The target is a bacterial HTH marR-type domain-containing protein.

Target sequence: MADNTTVDESLDVITDALLTASRLLMAISARSVGQVDETITIAQFRTLVILSNRGPVNLATLAGLLGVQPSATGRMVDRLVAAGLIDRLPHPTSRRELLAALTARGRDVVHQVTAHRRTEIAAIVAKMPPAERHGLVRALTAFTAAGGEPDVHLDADIDL

Starting minibinder sequence: GDELRERLRELVDRFFREHPGLSPAVLEFEFMMRYGDDPDLGLDEDDYDFIDDLFDDYAERRRR

Folding the sequences together gives this model.
């Protein structure tokens, strides 16, 4: 009985392919961030993207979304405020809470990095055989749905 | 513990010193690719937060 081995190898191969693709996409992101603003880190950029997608959030929510301890999140937010990329806004229902929100400069950084990422990704896709491009959309859509990721249209939101 | 944190500080410092033309984002990516899953280091979530702080500190220094 070797049929289970074939199924397990197919899943492992697919998983490895996704891990390789993830490394490429992360490298593209790191280069794109560096080309737009040589002073920000990947962790800082992740914070800007979260705020772009979610709008203003309090520190505890941001820490949870980042997977980072609240104290480390607070220090990162302080640095991003000092850099003019984030502001603190009053919480609508609590005078003692503040919300982290993008500034116009912070939104501009997200837009510029996303545009650079789109250009690099598009160039890679253009090198793919056309038949593989069609299957890629369906496969990636199924993968992100299975992972519970809602339709995040960061590029569409930023473009519009 | 403390010995790992000092080692991480030394490694990050070296990355910035030896690669002045690379952005903090690229250095952070390369550092995490090399060391992030290294079983000999045994990094935990608090260590990743510490590394984030280190990269933030060095990036801030480049701003002047």
């Amino acid at each position: 009985m070797a049929d289970n081995t074939t199924v397990d190898e197919s899943l492992d191969v697919i998983t490895d392919a996704l891990l390789t693709a993830s490394r490429l996409l992360m490298a593209i992101s790191a280069r794109s961030v560096g080309q737009v603003d040589e002073t920000i880190t990947i962790a800082q950029f992740r914070t800007l993207v979260i705020l772009s997608n979610r709008g203003p959030v309090n520190l505890a929510t941001l820490a949870g979304l980042l997977g980072v301890q609240p104290s480390a999140t607070g220090r990162m937010v302080d640095r991003l405020v000092a850099a003019g990329l984030i502001d603190r806004l009053p919480h609508p229902t609590s005078r003692r809470e503040l919300l982290a929100a993008l500034t116009a400069r912070g939104r501009d950084v997200v837009h510029q990095v996303t545009a650079h990422r789109r250009t690099e990704i598009a160039a890679i896709v253009a090198k793919m055989p056309p038949a593989e491009r069609h299957g890629l959309v369906r496969a990636l859509t199924a993968f992100t749905a299975a992972g519970g990721e809602p339709d995040v249209h960061l590029d569409a939101d930023i473009d519009l | 513990g403390d010995e790992l944190r000092e080692r991480l500080r030394e490694l990050v410092d070296r990355f910035f010193r030896e690669h002045p033309g690379l952005s903090p984002a690229v250095l952070e990516f390369e550092f995490m690719m090399r060391y992030g899953d290294d079983p000999d280091l045994g990094l935990d979530e608090d260590d990743y937060d510490f590394i984030d702080d280190l990269f933030d500190d060095y990036a801030e220094r480049r701003r002047r």

All structures and changes in binding described here are computed predictions, and none has been checked by measurement.

## Step 1: D53→N

Binder residue D53, in helix 3, forms a salt bridge with target R75 and a backbone hydrogen bond to R79. D53→N leaves the predicted hold on the target looser than that of the starting design, so D53 stays. The asparagine only grazes R75, and the binder's neighbouring acids change partners: D57 gains a salt bridge with R75, while D56 trades its bridge with R79 for a backbone hydrogen bond. Beside these arginines, the missing negative charge probably matters.

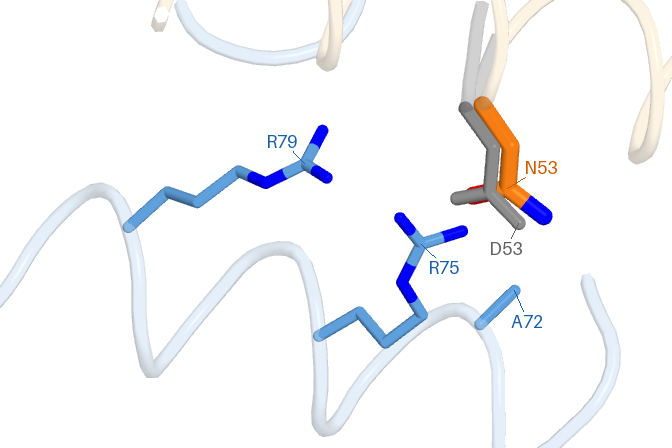
D53→N near target A72, R75 and R79, with the old side chain gray, the new one orange and target residues blue. The close-ups each come from a single predicted structure, whose polar contacts are dashed; some don't hold up in repeat predictions, and the text doesn't count them.

## Step 2: F29→I

In binder helix 2, F29 lies against M26, A27 and A30 of a target helix. Applied to this binder, F29→I is predicted to yield a far looser binder, and it is dropped. The variant cannot be placed reliably on the target. A shorter, β-branched side chain likely fails to cover the nonpolar surface that the ring spans.

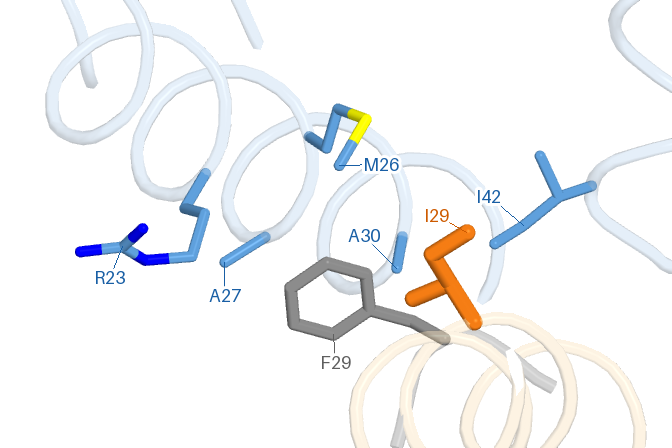
F29→I laid onto the earlier design's pose, near target M26, A27 and A30.

## Step 3: M33→E/D49→E

The binder's M33 rests against target R23, while its D49 touches target V68 and A72 and hydrogen-bonds to the backbone of Q69. Given M33→E/D49→E, the variant is expected to surpass the best design so far in binding, and both substitutions are carried forward. E33 keeps the contact with R23 and adds a salt bridge. E49 retains the hydrogen bond and lies against V68 and Q69. Charge pairing or longer reach could explain the gain, but neither substitution can be credited alone.

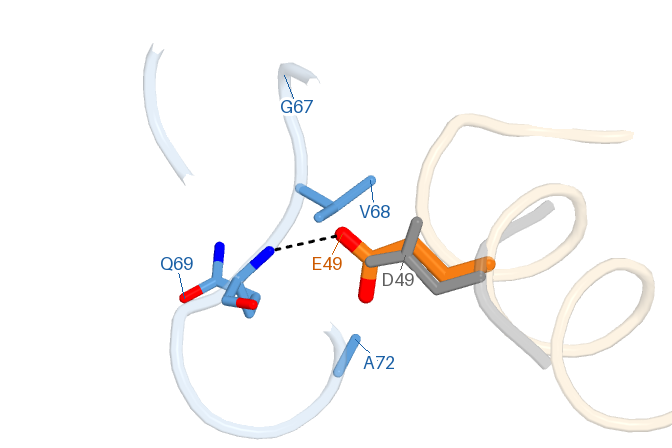
D49→E beside target G67, V68, Q69 and A72.

## Step 4: A25→W/E45→T

A25 in binder helix 2 nestles among target A30, V33 and T41, whereas E45 in helix 3 hardly reaches target G67. The predicted effect of A25→W/E45→T, judged against the best design so far, is a large reduction in binding, and neither is kept. No dependable bound structure emerges. Tryptophan plausibly overfills the space around the alanine, although E45→T may also contribute.

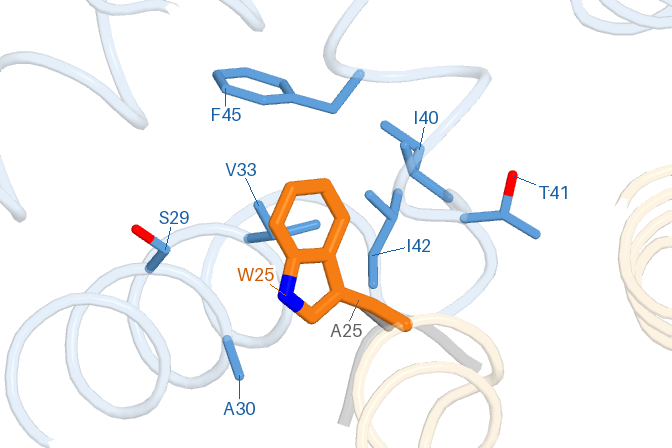
A25→W among target residues including A30, V33, T41 and F45.

## Step 5: E28→L

E28 in binder helix 2 sits against target I42 and hydrogen-bonds to its backbone. E28→L leaves the modelled hold far looser than in the best design so far, so E28 remains. The variant's position on the target is uncertain. Leucine offers nonpolar contact, but its side chain cannot accept a hydrogen bond, which may leave a target backbone group without a partner.

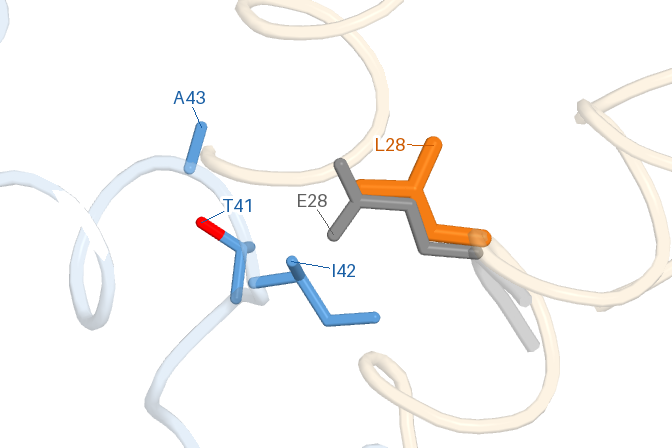
E28→L near target T41, I42 and A43.

## Step 6: P24→V

P24, at the start of binder helix 2, touches E38 and T39 in a target loop. P24→V yields a binder predicted to be tighter than the best design so far, and it is adopted. Valine keeps both contacts, reaches T41 and forms a hydrogen bond between its backbone and that of E38. Binder S23 also meets E38, while binder A25 loses contact with T41. Unlike proline, valine has a backbone NH to donate, which may explain the better fit.

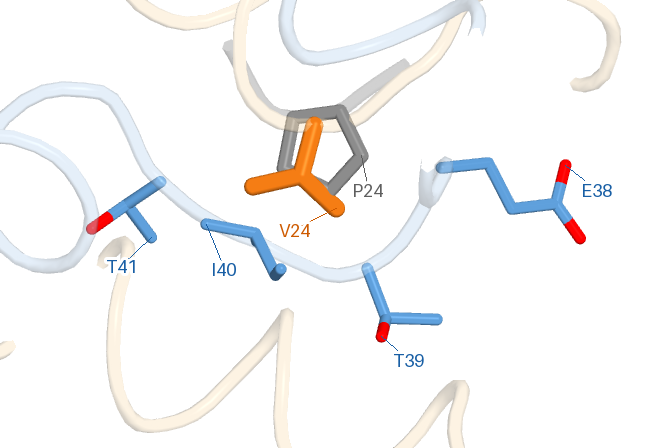
P24→V beside target E38, T39, I40 and T41.

## Step 7: D56→H

D56 in binder helix 3 hydrogen-bonds to target T41 and Q44, lies against Q44 and R79, and forms a salt bridge with R79. Given D56→H, the variant is expected to fall short of the best design so far in binding, and it is set aside. Histidine keeps the Q44 hydrogen bond and touches R79, but loses the T41 bond and the salt bridge. Binder A59 now meets target T39, while binder R63 loses hydrogen bonds to Q44 and the T39 backbone, along with its contact with target A83. The bulkier ring may disturb how helix 3 sits.

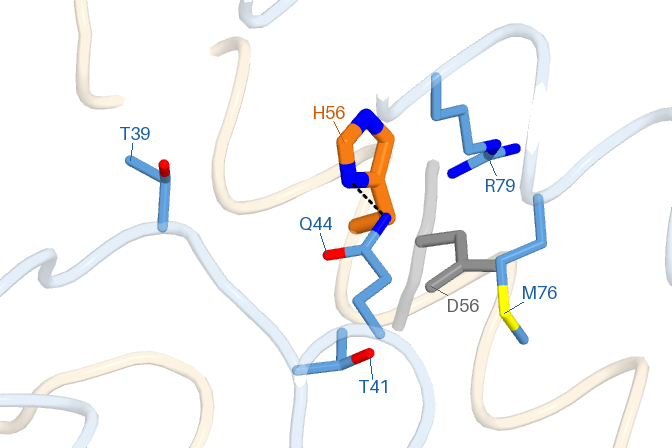
D56→H near target T39, T41, Q44, M76 and R79.

## Step 8: D56→G

The same aspartate, bonded to target T41, Q44 and R79, now loses its side chain altogether. Judged against the best design so far, the computed effect of D56→G on binding is an improvement, and glycine is carried forward. G56 only skims those residues, and binder R63 loses its hydrogen bond to Q44, so the contacts do not explain the gain. Perhaps this spot is crowded, or burying aspartate costs more than its bonds return. Crowding would also fit the histidine result.

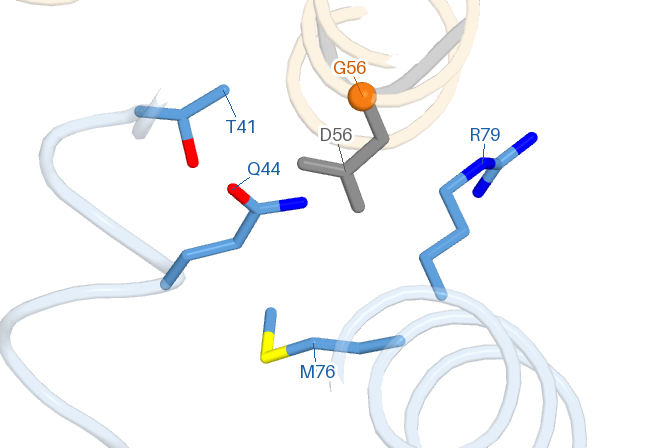
D56→G near target T41, Q44, M76 and R79.

## Step 9: D53→E

Binder D53 now forms salt bridges with both R75 and R79 of the target. D53→E leaves the predicted hold looser than in the best design so far, and it is not kept. Glutamate preserves both bridges and leans on R75, and binder D57 gains a bridge with R79. These contacts give no clear reason for the loss, though a longer, more flexible side chain may cost more to hold in place.

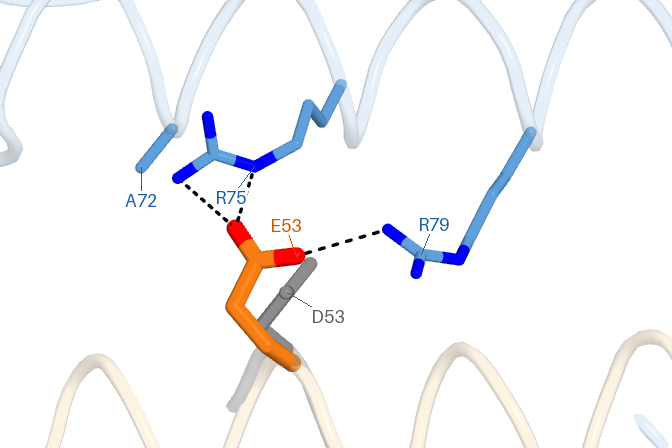
D53→E near target A72, R75 and R79.

## Step 10: S23→L

S23, in the binder loop before helix 2, contacts target G34 and E38. S23→L is predicted to yield a far looser binder than the best design so far, so serine stays. Leucine touches the same residues. Binder V24 loses target I40, while binder E33 and D57 gain salt bridges with target R23 and R79, respectively. These shifts hardly account for so large a drop. Serine often caps the start of a helix, and leucine may fail in that role or crowd the target.

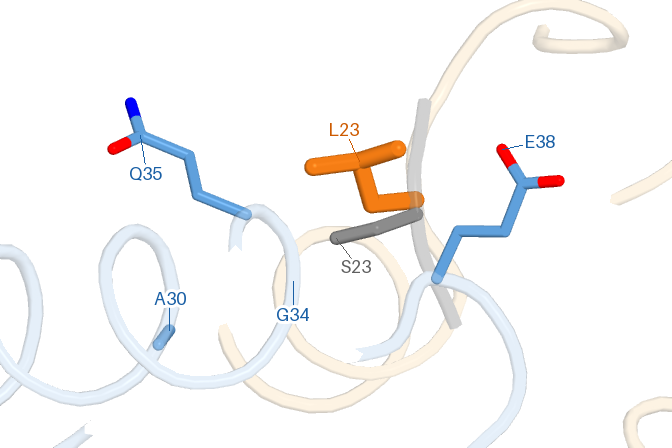
S23→L near target A30, G34, Q35 and E38.

## Step 11: D52→M

D52 in binder helix 3 makes only marginal contact with target A43. Given D52→M, the variant is expected to bind more strongly than the best design so far, and it takes that design's place. Methionine settles against target A43, V68 and M76. Binder E28 gains contact with target T41, and binder A25 loses a backbone hydrogen bond with target I40. A flexible hydrophobic chain probably suits this nonpolar patch better than a short, charged one.

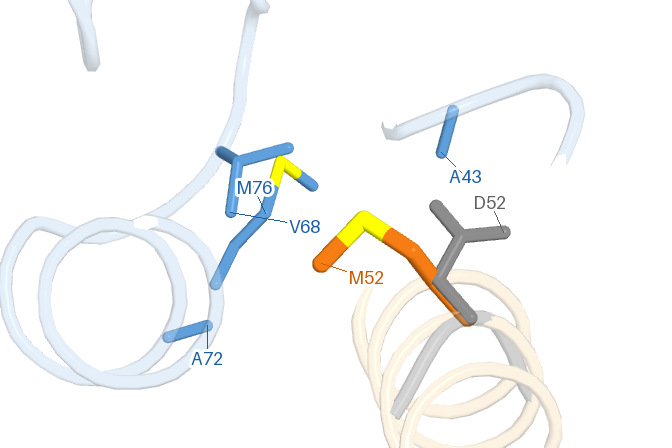
D52→M among target A43, V68, A72 and M76.

## Step 12: E33→Q

At this stage, binder E33 rests against target R23 without the earlier salt bridge. The predicted effect of E33→Q on binding, relative to the best design so far, is neutral, and E33 is retained. Glutamine makes the same contact, suggesting that the charge contributes little in this setting.

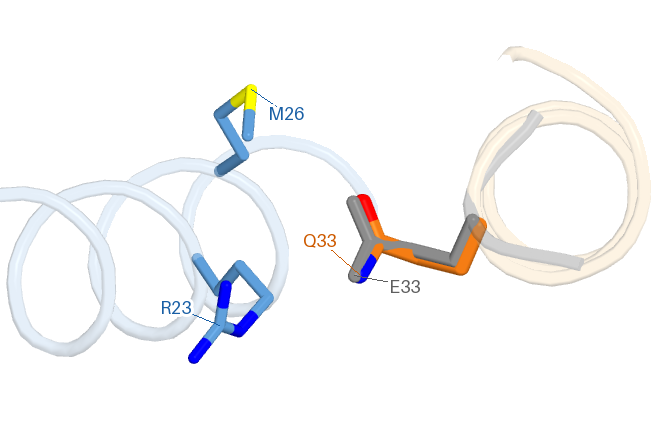
E33→Q beside target R23 and M26.

## Step 13: E28→K

Binder E28 now touches target T41 and I42 and still hydrogen-bonds to the I42 backbone. E28→K leaves the computed hold much looser than in the best design so far, and it is discarded. No trustworthy bound arrangement is found. The side chain of lysine, like that of leucine, cannot accept a hydrogen bond, so both results point to a need for an acceptor here.

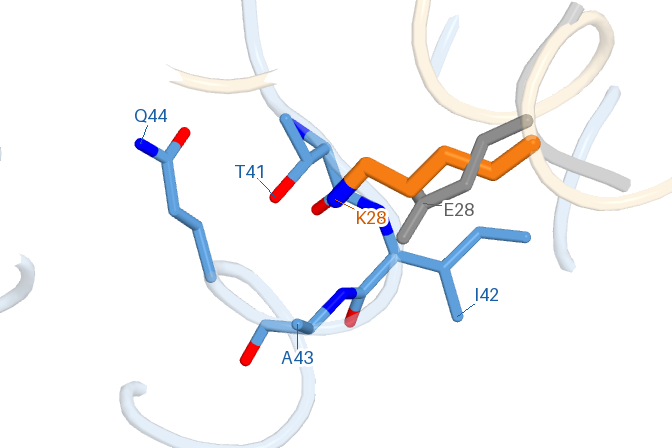
E28→K laid onto the earlier design's pose, near target T41, I42, A43 and Q44.

## Step 14: D53→E

Binder D53 still bridges target R75 and R79, but now has M52 as its neighbour. Applied to this binder, D53→E yields predicted binding about equal to that of the best design so far, and D53 stays. Glutamate bridges only R75 and touches target A72. The same substitution is unfavorable in step 9, so any cost of the extra length seems to depend on the surroundings.

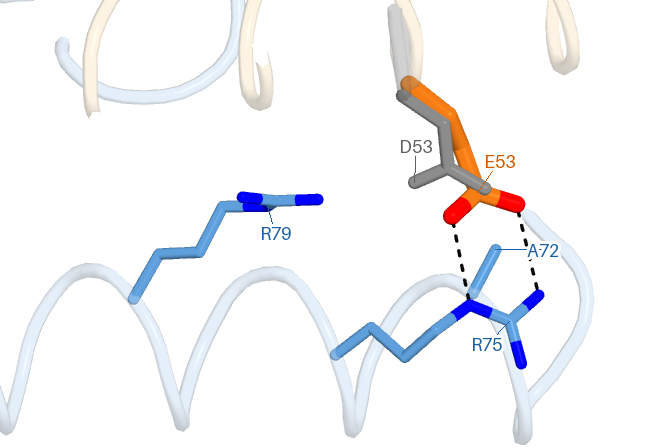
D53→E beside target A72, R75 and R79.

## Step 15: D57→K

D57 in binder helix 3 only brushes target R79. Given D57→K, the variant is expected to roughly equal the best design so far in binding, and it is not adopted. Lysine is similarly peripheral, which probably explains why reversing the charge near an arginine is tolerated.

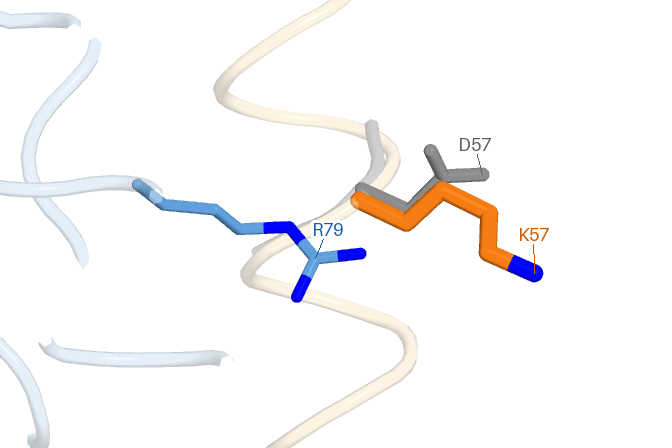
D57→K near target R79.

## Step 16: E60→S

E60, further along binder helix 3, forms a salt bridge with target R79. Against the best design so far, the modelled effect of E60→S on binding is neutral, so E60 remains. Serine scarcely reaches R79. The lost bridge may be worth little because water competes for it and binder D53 already pairs with that arginine.

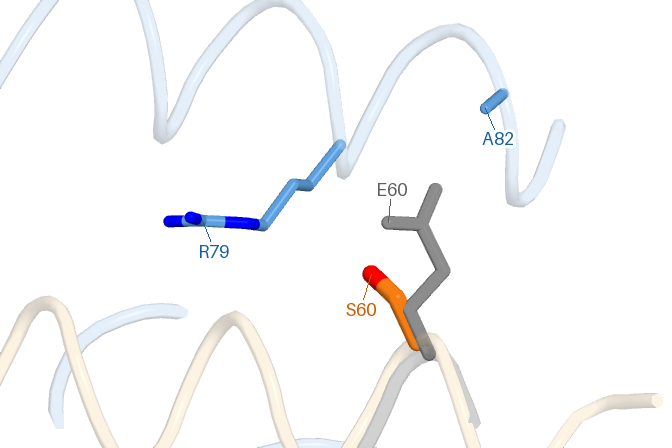
E60→S near target R79 and A82.

## The final design and what the target favors

The best design overall comes from step 11. It carries P24→V/M33→E/D49→E/D52→M/D56→G and is predicted to bind far better than the starting design, with a confidently modelled interface.

Final sequence: GDELRERLRELVDRFFREHPGLSVAVLEFEFMERYGDDPDLGLDEDDYEFIMDLFGDYAERRRR

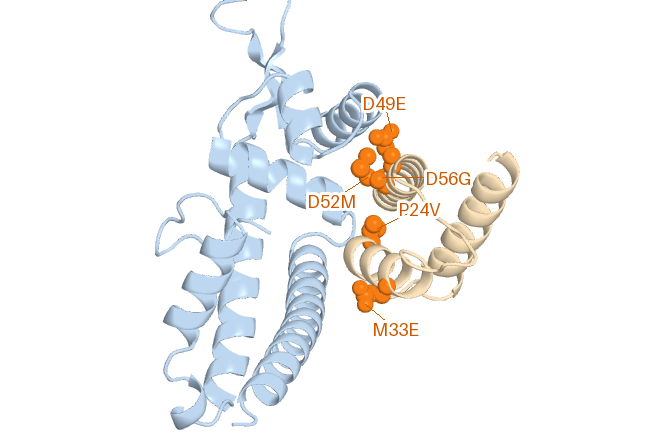
The final complex, with the target pale blue, the binder pale orange and side chains that differ from the start as orange spheres.

On binder helix 2, the predictions favor an aromatic ring at 29 against target M26, A27 and A30, and a hydrogen-bond acceptor such as glutamate at 28 for the target I42 backbone. Beside the target's E38 loop, they favor a small polar serine at 23 and valine, with its free backbone NH, at 24. Position 25 probably needs to stay small, although that evidence comes from a paired substitution.

On binder helix 3, they favor a hydrophobic chain at 52 for target A43, V68 and M76, aspartate at 53 for target R75 and R79, and glycine over aspartate or histidine at 56. Glutamates at binder positions 33 and 49 help when introduced together, while the charges at 33, 57 and 60 each appear dispensable in the final design.

The predictions weigh most heavily against leucine at 23, leucine or lysine at 28, isoleucine at 29 and, tentatively, bulk at 25. They also discourage collecting polar bonds for their own sake, since a variant can gain salt bridges and fare worse, or give one up and fare better.